# Substitutions in a nanobody against the CBM20 domain of phosphoglucan, water dikinase

The target is the CBM20 carbohydrate-binding domain of chloroplastic phosphoglucan, water dikinase from Arabidopsis thaliana. The site combines strands and loops, and the binder is a 124-residue nanobody.

Target sequence: KKDGSGTKVRLNVRLDHQVNFGDHVAMFGSAKEIGSWKKKSPLNWSENGWVCELELDGGQVLEYKFVIVKNDGSLSWESGDNRVLKVPNSGNFSVVCHWDA

Starting nanobody: QVQLVESGGGLVQPGGSLRLSCVASGFTEEELSYTLMGWFRQAPGKEREGLSLIGPRRSSYTSYSDSVKGRFTISRDNAKNTVYLQMNSLKPEDTAVYYCVARDLGGLETKLYWGQGTQVTVSS

Backbone model:
């Protein structure tokens, strides 16, 4: 669904976290770009962390959580409340996250 | 119905090479964009061992277990819905049944699919 209100913001997300072979990190959250709480969005492994690049409508409140899809198929969710980010109105931004932090 | 069909196994001498193929069918294009694929093996009397994984089309990623790193290479051909395992410098301890695996990373409930397996035997 298009938001006709404003500027797109590029957000680079990095999760500094190591997982065991066969485990895979995904992002789950409110934005349509990460599945609108209906699908998990798998992250990509770079040389030192799990990353994704999102193009979001500026000014929104992004609510999200990381999950590990484990090798046996079970899910390991971050503990605690969902992460909340007020997306800036414009620009190109990065966030570096740590598991359970 | 999702199906994974392995082929390319057989008998090979130590130091030799084989290329395994896994043809995936029954997935939609959307499902494939969220599906991690890879290879496991099981030797007689041993636990199933993970070898290599390739990320879904949305998330480029390859990984290898220490036991095969440098000798095995995972790749895929998206047009054929096929994942390959190139196995070089084969050793007798690589003898096992090799299984293709697929895991949906996007769904709220994770689904795991296994192929029937293909036998690889490394012997003089």
């Amino acid at each position: 669904k298009k938001d006709g209100s404003g500027t797109k913001v590029r957000l680079n997300v990095r999760l500094d976290h190591q997982v065991n072979f066969g485990d895979h990190v995904a992002m789950f959250g409110s934005a349509k770009e990460i599945g609108s709480w209906k699908k998990k969005s798998p992250l990509n492994w770079s040389e030192n962390g799990w990353v994704c690049e999102l193009e979001l409508d500026g000014g929104q409140v992004l609510e999200y959580k990381f999950v590990i899809v484990k090798n046996d198929g079970s899910l390991s969710w971050e503990s605690g409340d969902n992460r909340v980010l007020k997306v800036p109105n414009s620009g190109n931004f990065s966030v570096v996250c740590h598991w359970d932090a | 119905q999702v199906q994974l069909v392995e082929s390319g196994g057989g008998l090979v001498q130590p130091g030799g090479s084989l290329r395994l193929s896994c043809v995936a069918s029954g997935f939609t294009e959307e499902e494939l964009s969220y599906t991690l694929m890879g290879w496991f093996r099981q030797a007689p009397g041993k636990e199933r061992e993970g070898l290599s994984l390739i990320g879904p089309r949305r998330s480029s990623y390859t990984s290898y277990s220490d036991s095969v790193k440098g000798r095995f290479t995972i790749s895929r051909d998206n047009a054929k819905n096929t994942v390959y395992l190139q196995m070089n410098s084969l050793k007798p301890e690589d003898t096992a049944v090799y299984y293709c695996v697929a895991r949906d990373l996007g769904g709220l409930e994770t689904k795991l699919y296994w192929g029937q397996g293909t036998q690889v035997t490394v012997s003089s």

Numbering is sequential along each chain, without an antibody scheme. The target's strands contribute His24, Asn44, Trp45, Trp50 and Val69, and its loops contribute Phe21, Gly22, Lys38 through Pro42, and Asn71.

All structures and outcomes here are predictions from a model, with no experimental test. Each candidate derives from the best design so far, called the parent, and is compared with it. Substituted residues are always the binder's.

## Candidate 1: glutamate 31 to aspartate, serine 60 to aspartate, threonine 110 to valine

Glu31 has no stable contact, Ser60 hydrogen-bonds through its backbone to target Asn44, and Thr110 rests against target Val69 and Gly73. The candidate ranks slightly higher and becomes the parent. Asp60 keeps the backbone bond, Val110 retains only Val69, and binder Tyr34 gains target Lys40 and Ser41. No single substitution can be credited.

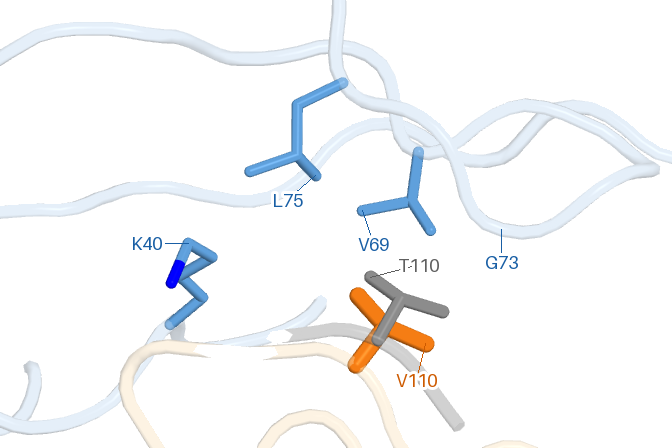
Threonine 110 (old side chain, gray) to valine (new, orange), with target Lys40, Val69, Gly73 and Leu75 in blue. These views use one predicted model apiece and draw its polar contacts as dashes; some don't hold up in repeat predictions, and the text doesn't count them.

## Candidate 2: serine 33 to threonine

Ser33, in CDR1, grazes target Pro42. Predicted affinity is essentially unchanged, and the parent stays. Threonine makes the same marginal contact, so its extra methyl probably finds little to bury against.

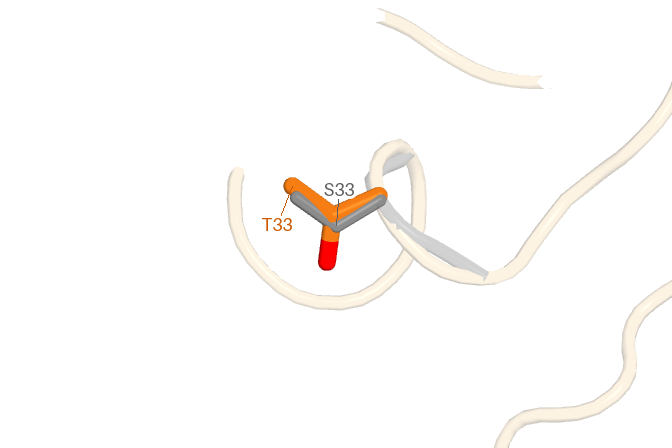
Serine 33 to threonine, with no target residue close enough to draw.

## Candidate 3: tyrosine 34 to tryptophan, aspartate 60 to arginine

Tyr34 lies along target Lys39 through Pro42, while the Asp60 backbone bonds to target Asn44. Predicted affinity falls sharply, and the binder cannot be placed reliably. The larger indole may crowd the loop, or arginine may disfavor this lysine-rich site.

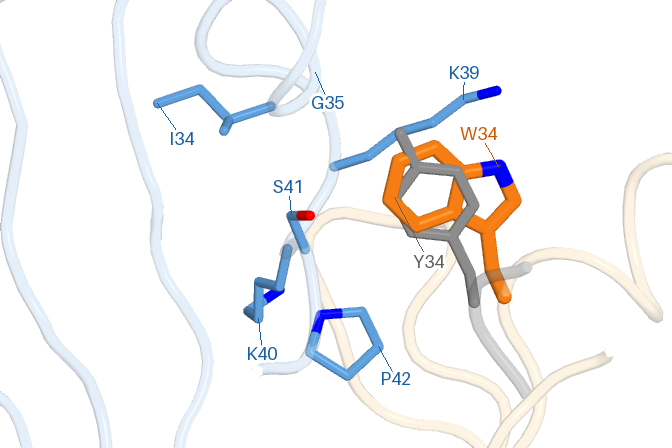
Tyrosine 34 to tryptophan, with target Lys39, Lys40, Ser41 and Pro42.

## Candidate 4: arginine 103 to phenylalanine

Arg103, in CDR3, hydrogen-bonds to the target backbone at Gly22 and Asn71 and leans on Asn71. This candidate ranks far lower, with no dependable binding geometry. A likely cause is that a phenyl ring cannot donate those bonds.

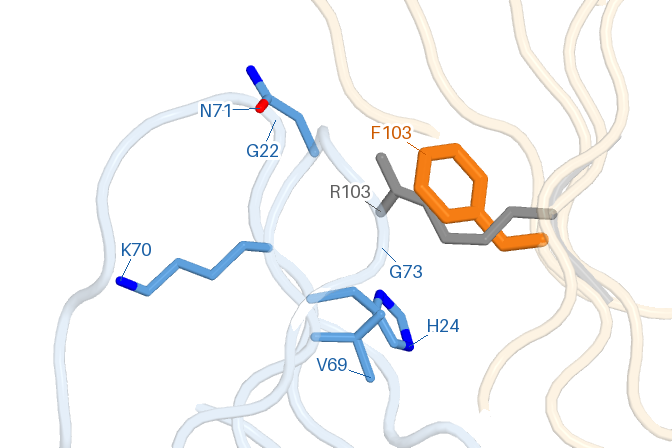
Arginine 103 to phenylalanine, with target Gly22, Val69 and Asn71.

## Candidate 5: glutamate 30 to aspartate, serine 33 to glutamate, aspartate 60 to glycine

Glu30 forms a salt bridge with target Lys39, Ser33 skims target Pro42, and Asp60 bonds to target Asn44. The combination ranks lower. Asp30 preserves the bridge and Glu33 remains peripheral, but Gly60 and its neighbor Tyr61 lose hydrogen bonds. Glycine may loosen CDR2, although its effect is not isolated.

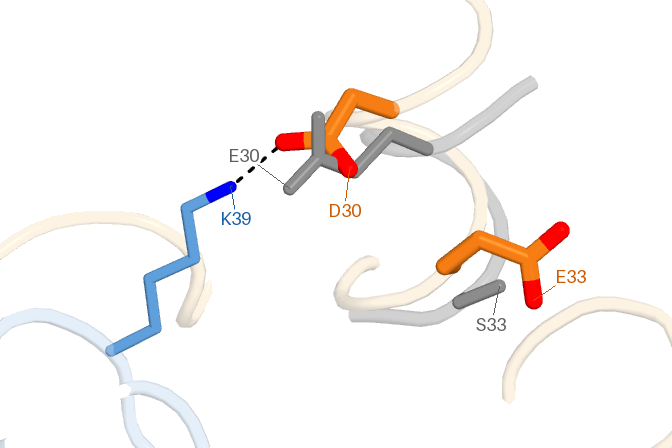
Glutamate 30 to aspartate and serine 33 to glutamate, with target Lys39.

## Candidate 6: serine 33 to threonine, arginine 58 to asparagine

Ser33 and Arg58 only brush target Pro42 and Asn44, respectively. Predicted affinity rises, and both substitutions are carried forward. The new side chains stay marginal. Since Thr33 alone is neutral, Asn58 or the pairing appears responsible, perhaps by removing a positive charge from a binder that faces several lysines.

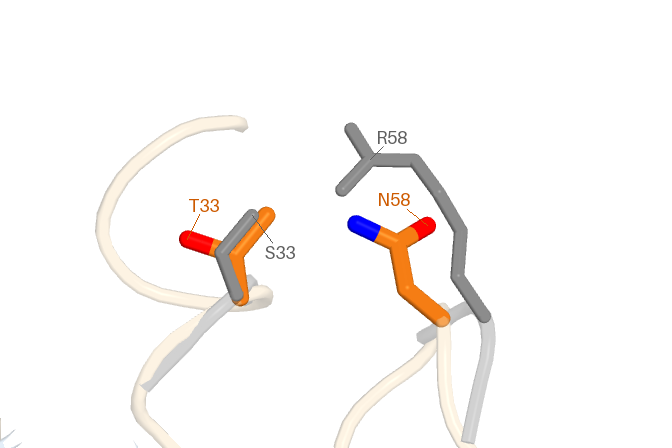
Serine 33 to threonine and arginine 58 to asparagine, with no target residue in drawing range.

## Candidate 7: arginine 57 to alanine

Arg57, in CDR2, has no persistent target contact. The ranking holds about level, so the parent is kept. Ala57 is equally detached, and a few contacts lapse elsewhere. Removing positive charge is evidently not always enough.

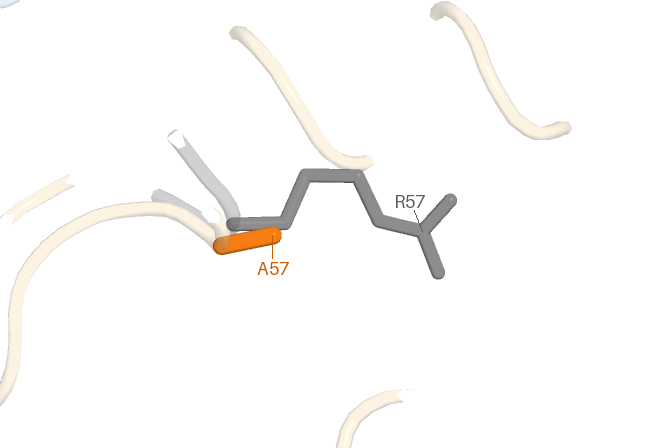
Arginine 57 to alanine, with no target residue near enough to show.

## Candidate 8: arginine 103 to lysine

Arg103 hydrogen-bonds to target Gly22 and Asn71 and lies against Val69 and Asn71. With lysine, predicted affinity falls. The charge and hydrogen bonds survive but the packing disappears, suggesting that the broad, flat guanidinium group matters for its shape too.

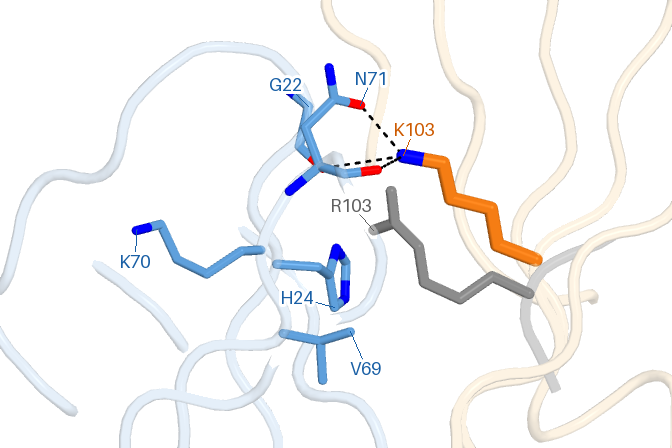
Arginine 103 to lysine, with target Gly22, Val69 and Asn71.

## Candidate 9: leucine 108 to tryptophan

Leu108, in CDR3, sits against target Lys38, and its backbone bonds to target Lys38 and Lys40. The candidate ranks lower. Tryptophan reaches target Phe28 and keeps the Lys40 bond but loses both Lys38 contacts, possibly because its bulk displaces the loop.

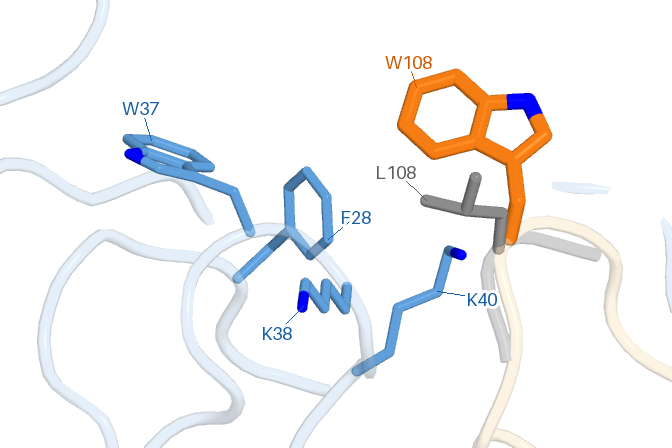
Leucine 108 to tryptophan, with target Phe28, Trp37, Lys38 and Lys40.

## Candidate 10: tyrosine 34 to glutamine, proline 56 to leucine

Tyr34 covers target Lys39 through Ser41, and Pro56 meets target Pro42. A large fall in predicted affinity follows, leaving the complex uncertain. Losing two rings that fit one target loop probably contributes, though either substitution could dominate.

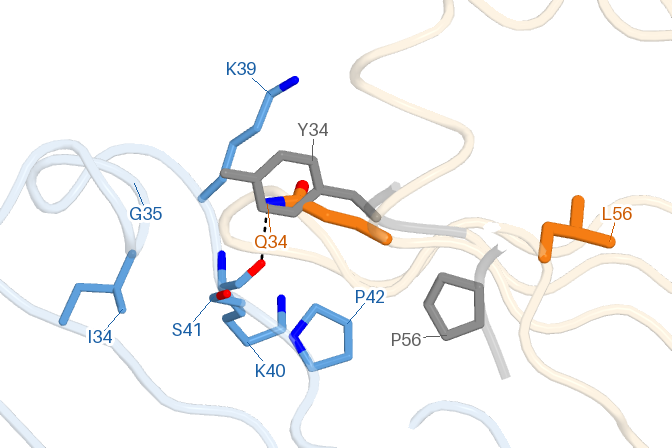
Tyrosine 34 to glutamine and proline 56 to leucine, with target Lys39 through Pro42.

## Candidate 11: leucine 105 to glutamine

Leu105 touches target Lys40, Pro42 and Val69 and pairs with the Lys40 backbone. The candidate ranks about the same and is not adopted. Glutamine keeps Val69 and hydrogen-bonds to target His24, which may offset reduced packing and the loss of binder Glu30's salt bridge.

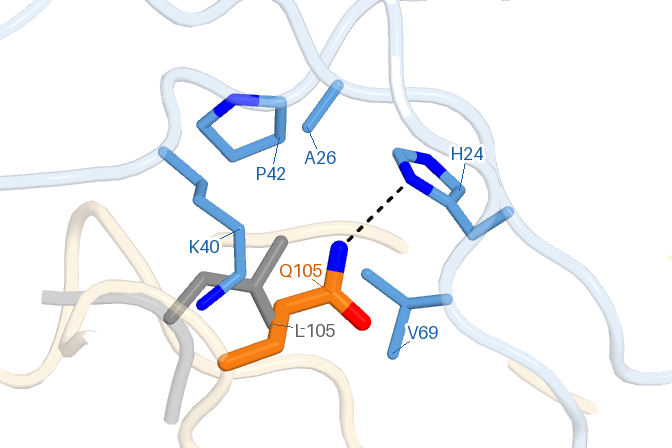
Leucine 105 to glutamine, with target His24, Lys40, Pro42 and Val69.

## Candidate 12: glutamate 30 to aspartate, arginine 103 to isoleucine

Glu30 pairs with target Lys39, and Arg103 engages target Gly22, Val69 and Asn71. Predicted affinity falls steeply, and no trustworthy pose emerges. Because Asp30 keeps its bridge in candidate 5, suspicion rests mainly on isoleucine, whose side chain cannot hydrogen-bond.

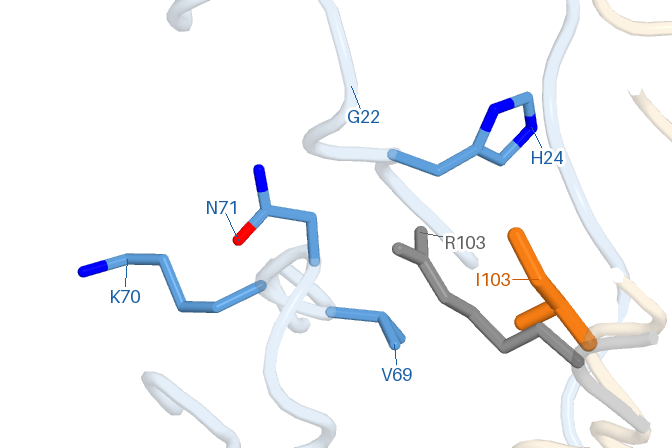
Arginine 103 to isoleucine, with target Gly22, Val69 and Asn71.

## Candidate 13: leucine 36 to valine, serine 59 to aspartate

Leu36 contacts target His24 and Pro42, and Ser59 hydrogen-bonds to target Asn44. The pair ranks far lower. Val36 loses Pro42, Asp59 bonds instead to target His24 and the Trp45 backbone, and binder Tyr61 loses His24 and Asn44. The new bonds may come at the cost of a well-seated CDR2, but the two substitutions cannot be separated.

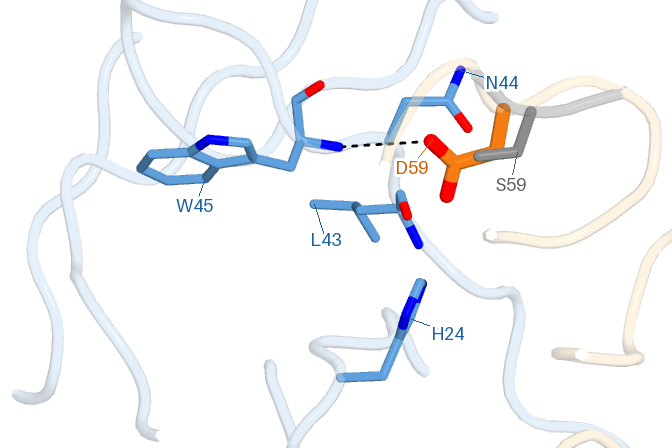
Serine 59 to aspartate, with target His24, Leu43, Asn44 and Trp45.

## Candidate 14: aspartate 104 to tyrosine

Asp104 lies between two contacting CDR3 residues without steadily touching the target. Predicted affinity rises greatly, making this the parent. Tyr104 also lacks a stable contact, but binder Arg103 gains a bond to the target Val69 backbone and binder Leu112 reaches target Asp72. Direct contact does not explain the gain; tyrosine may favor a better CDR3 conformation.

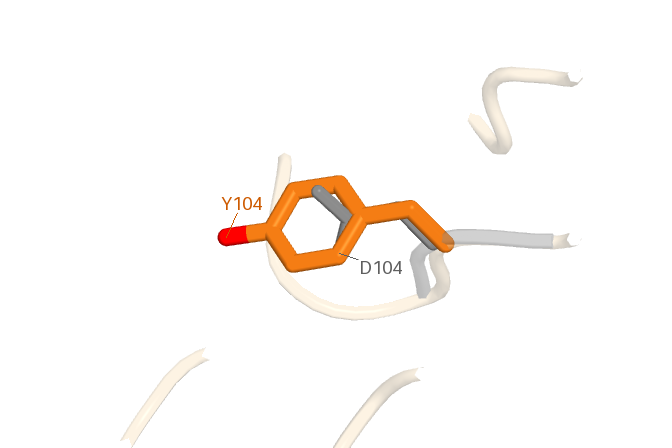
Aspartate 104 to tyrosine, with no target residue close enough to draw.

## Candidate 15: serine 59 to glutamine, arginine 103 to serine, glycine 106 to glutamine

Ser59 bonds to target Asn44, Arg103 bonds to target Gly22, Val69, Lys70 and Asn71, and Gly106 grazes target Lys39. The candidate ranks far lower, and its placement is unresolved. Serine is probably too short to replace the arginine network, though either glutamine may add to the loss.

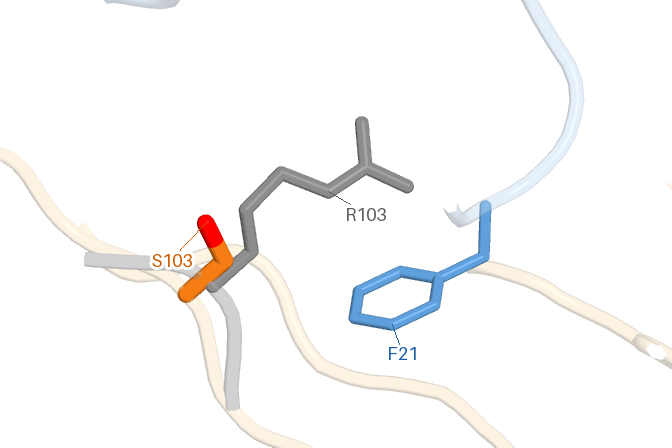
Arginine 103 to serine, with the old binder laid onto the new pose and target Phe21 drawn.

## Candidate 16: proline 56 to asparagine

Pro56, in CDR2, rests on target Pro42. Predicted affinity falls. Asparagine still touches Pro42, but binder Tyr34 no longer does, and other contacts shift. Proline's rigidity may help organize this surface.

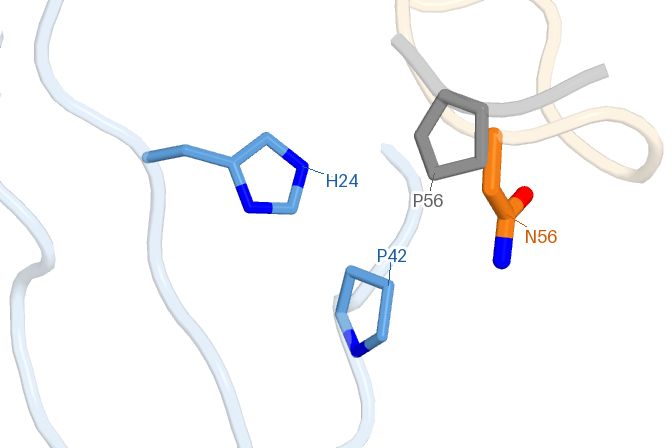
Proline 56 to asparagine, with target His24 and Pro42.

## Candidate 17: leucine 53 to tyrosine, arginine 103 to aspartate

Leu53 lies against target Gly22, while Arg103 bonds to Gly22 and target Val69 through Asn71. The result ranks far lower, without a credible pose. Aspartate cannot donate hydrogen bonds to backbone carbonyls, a likely penalty, and tyrosine may also crowd Gly22.

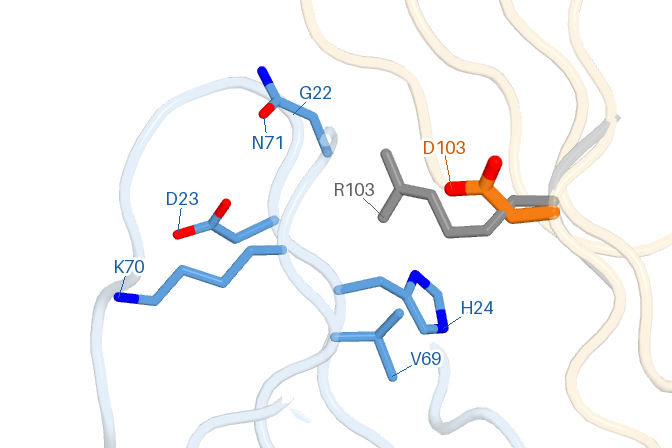
Arginine 103 to aspartate, with target Gly22, Asp23, Val69 and Asn71.

## The final design and what the target favors

Candidate 14 is the best overall, ranking far higher than the start with a confidently predicted interface. It carries the new residues Asp31, Thr33, Asn58, Asp60, Tyr104 and Val110.

Final nanobody: QVQLVESGGGLVQPGGSLRLSCVASGFTEEDLTYTLMGWFRQAPGKEREGLSLIGPRNSDYTSYSDSVKGRFTISRDNAKNTVYLQMNSLKPEDTAVYYCVARYLGGLEVKLYWGQGTQVTVSS

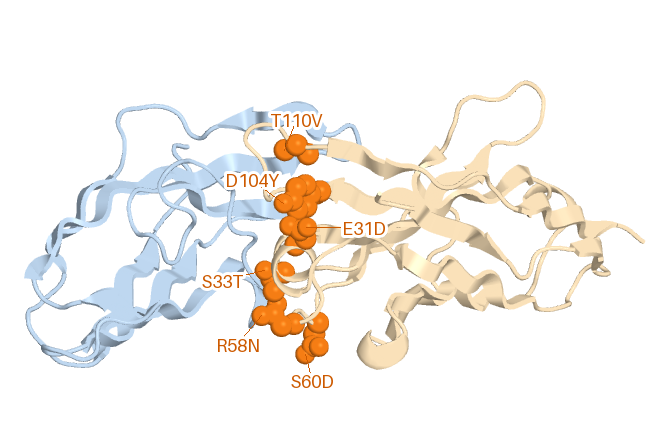
The final complex, with the target pale blue, the binder pale orange and side chains that differ from the start as orange spheres.

The predictions favor arginine at binder position 103, where it both bonds to the target backbone and packs against Val69 and Asn71. Every candidate replacing it ranks lower, even with lysine. Along the target's Lys38 to Pro42 loop, they favor the binder's aromatic Tyr34, rigid Pro56 and moderately sized Leu108, while position 105 accepts leucine or glutamine and an acid at 30 pairs with target Lys39. Binder Tyr61 covers target His24, Trp45 and Trp50, although it is never varied.

The clearest gains in predicted affinity arise beside these contacts, from Tyr104 and from Asn58 with Thr33. The predictions argue against tryptophan at 108, asparagine at 56 and, on evidence from combined substitutions only, disturbing Tyr34 or the Leu36 and Ser59 pair. They favor preserving the contacting side chains while adjusting their neighbors.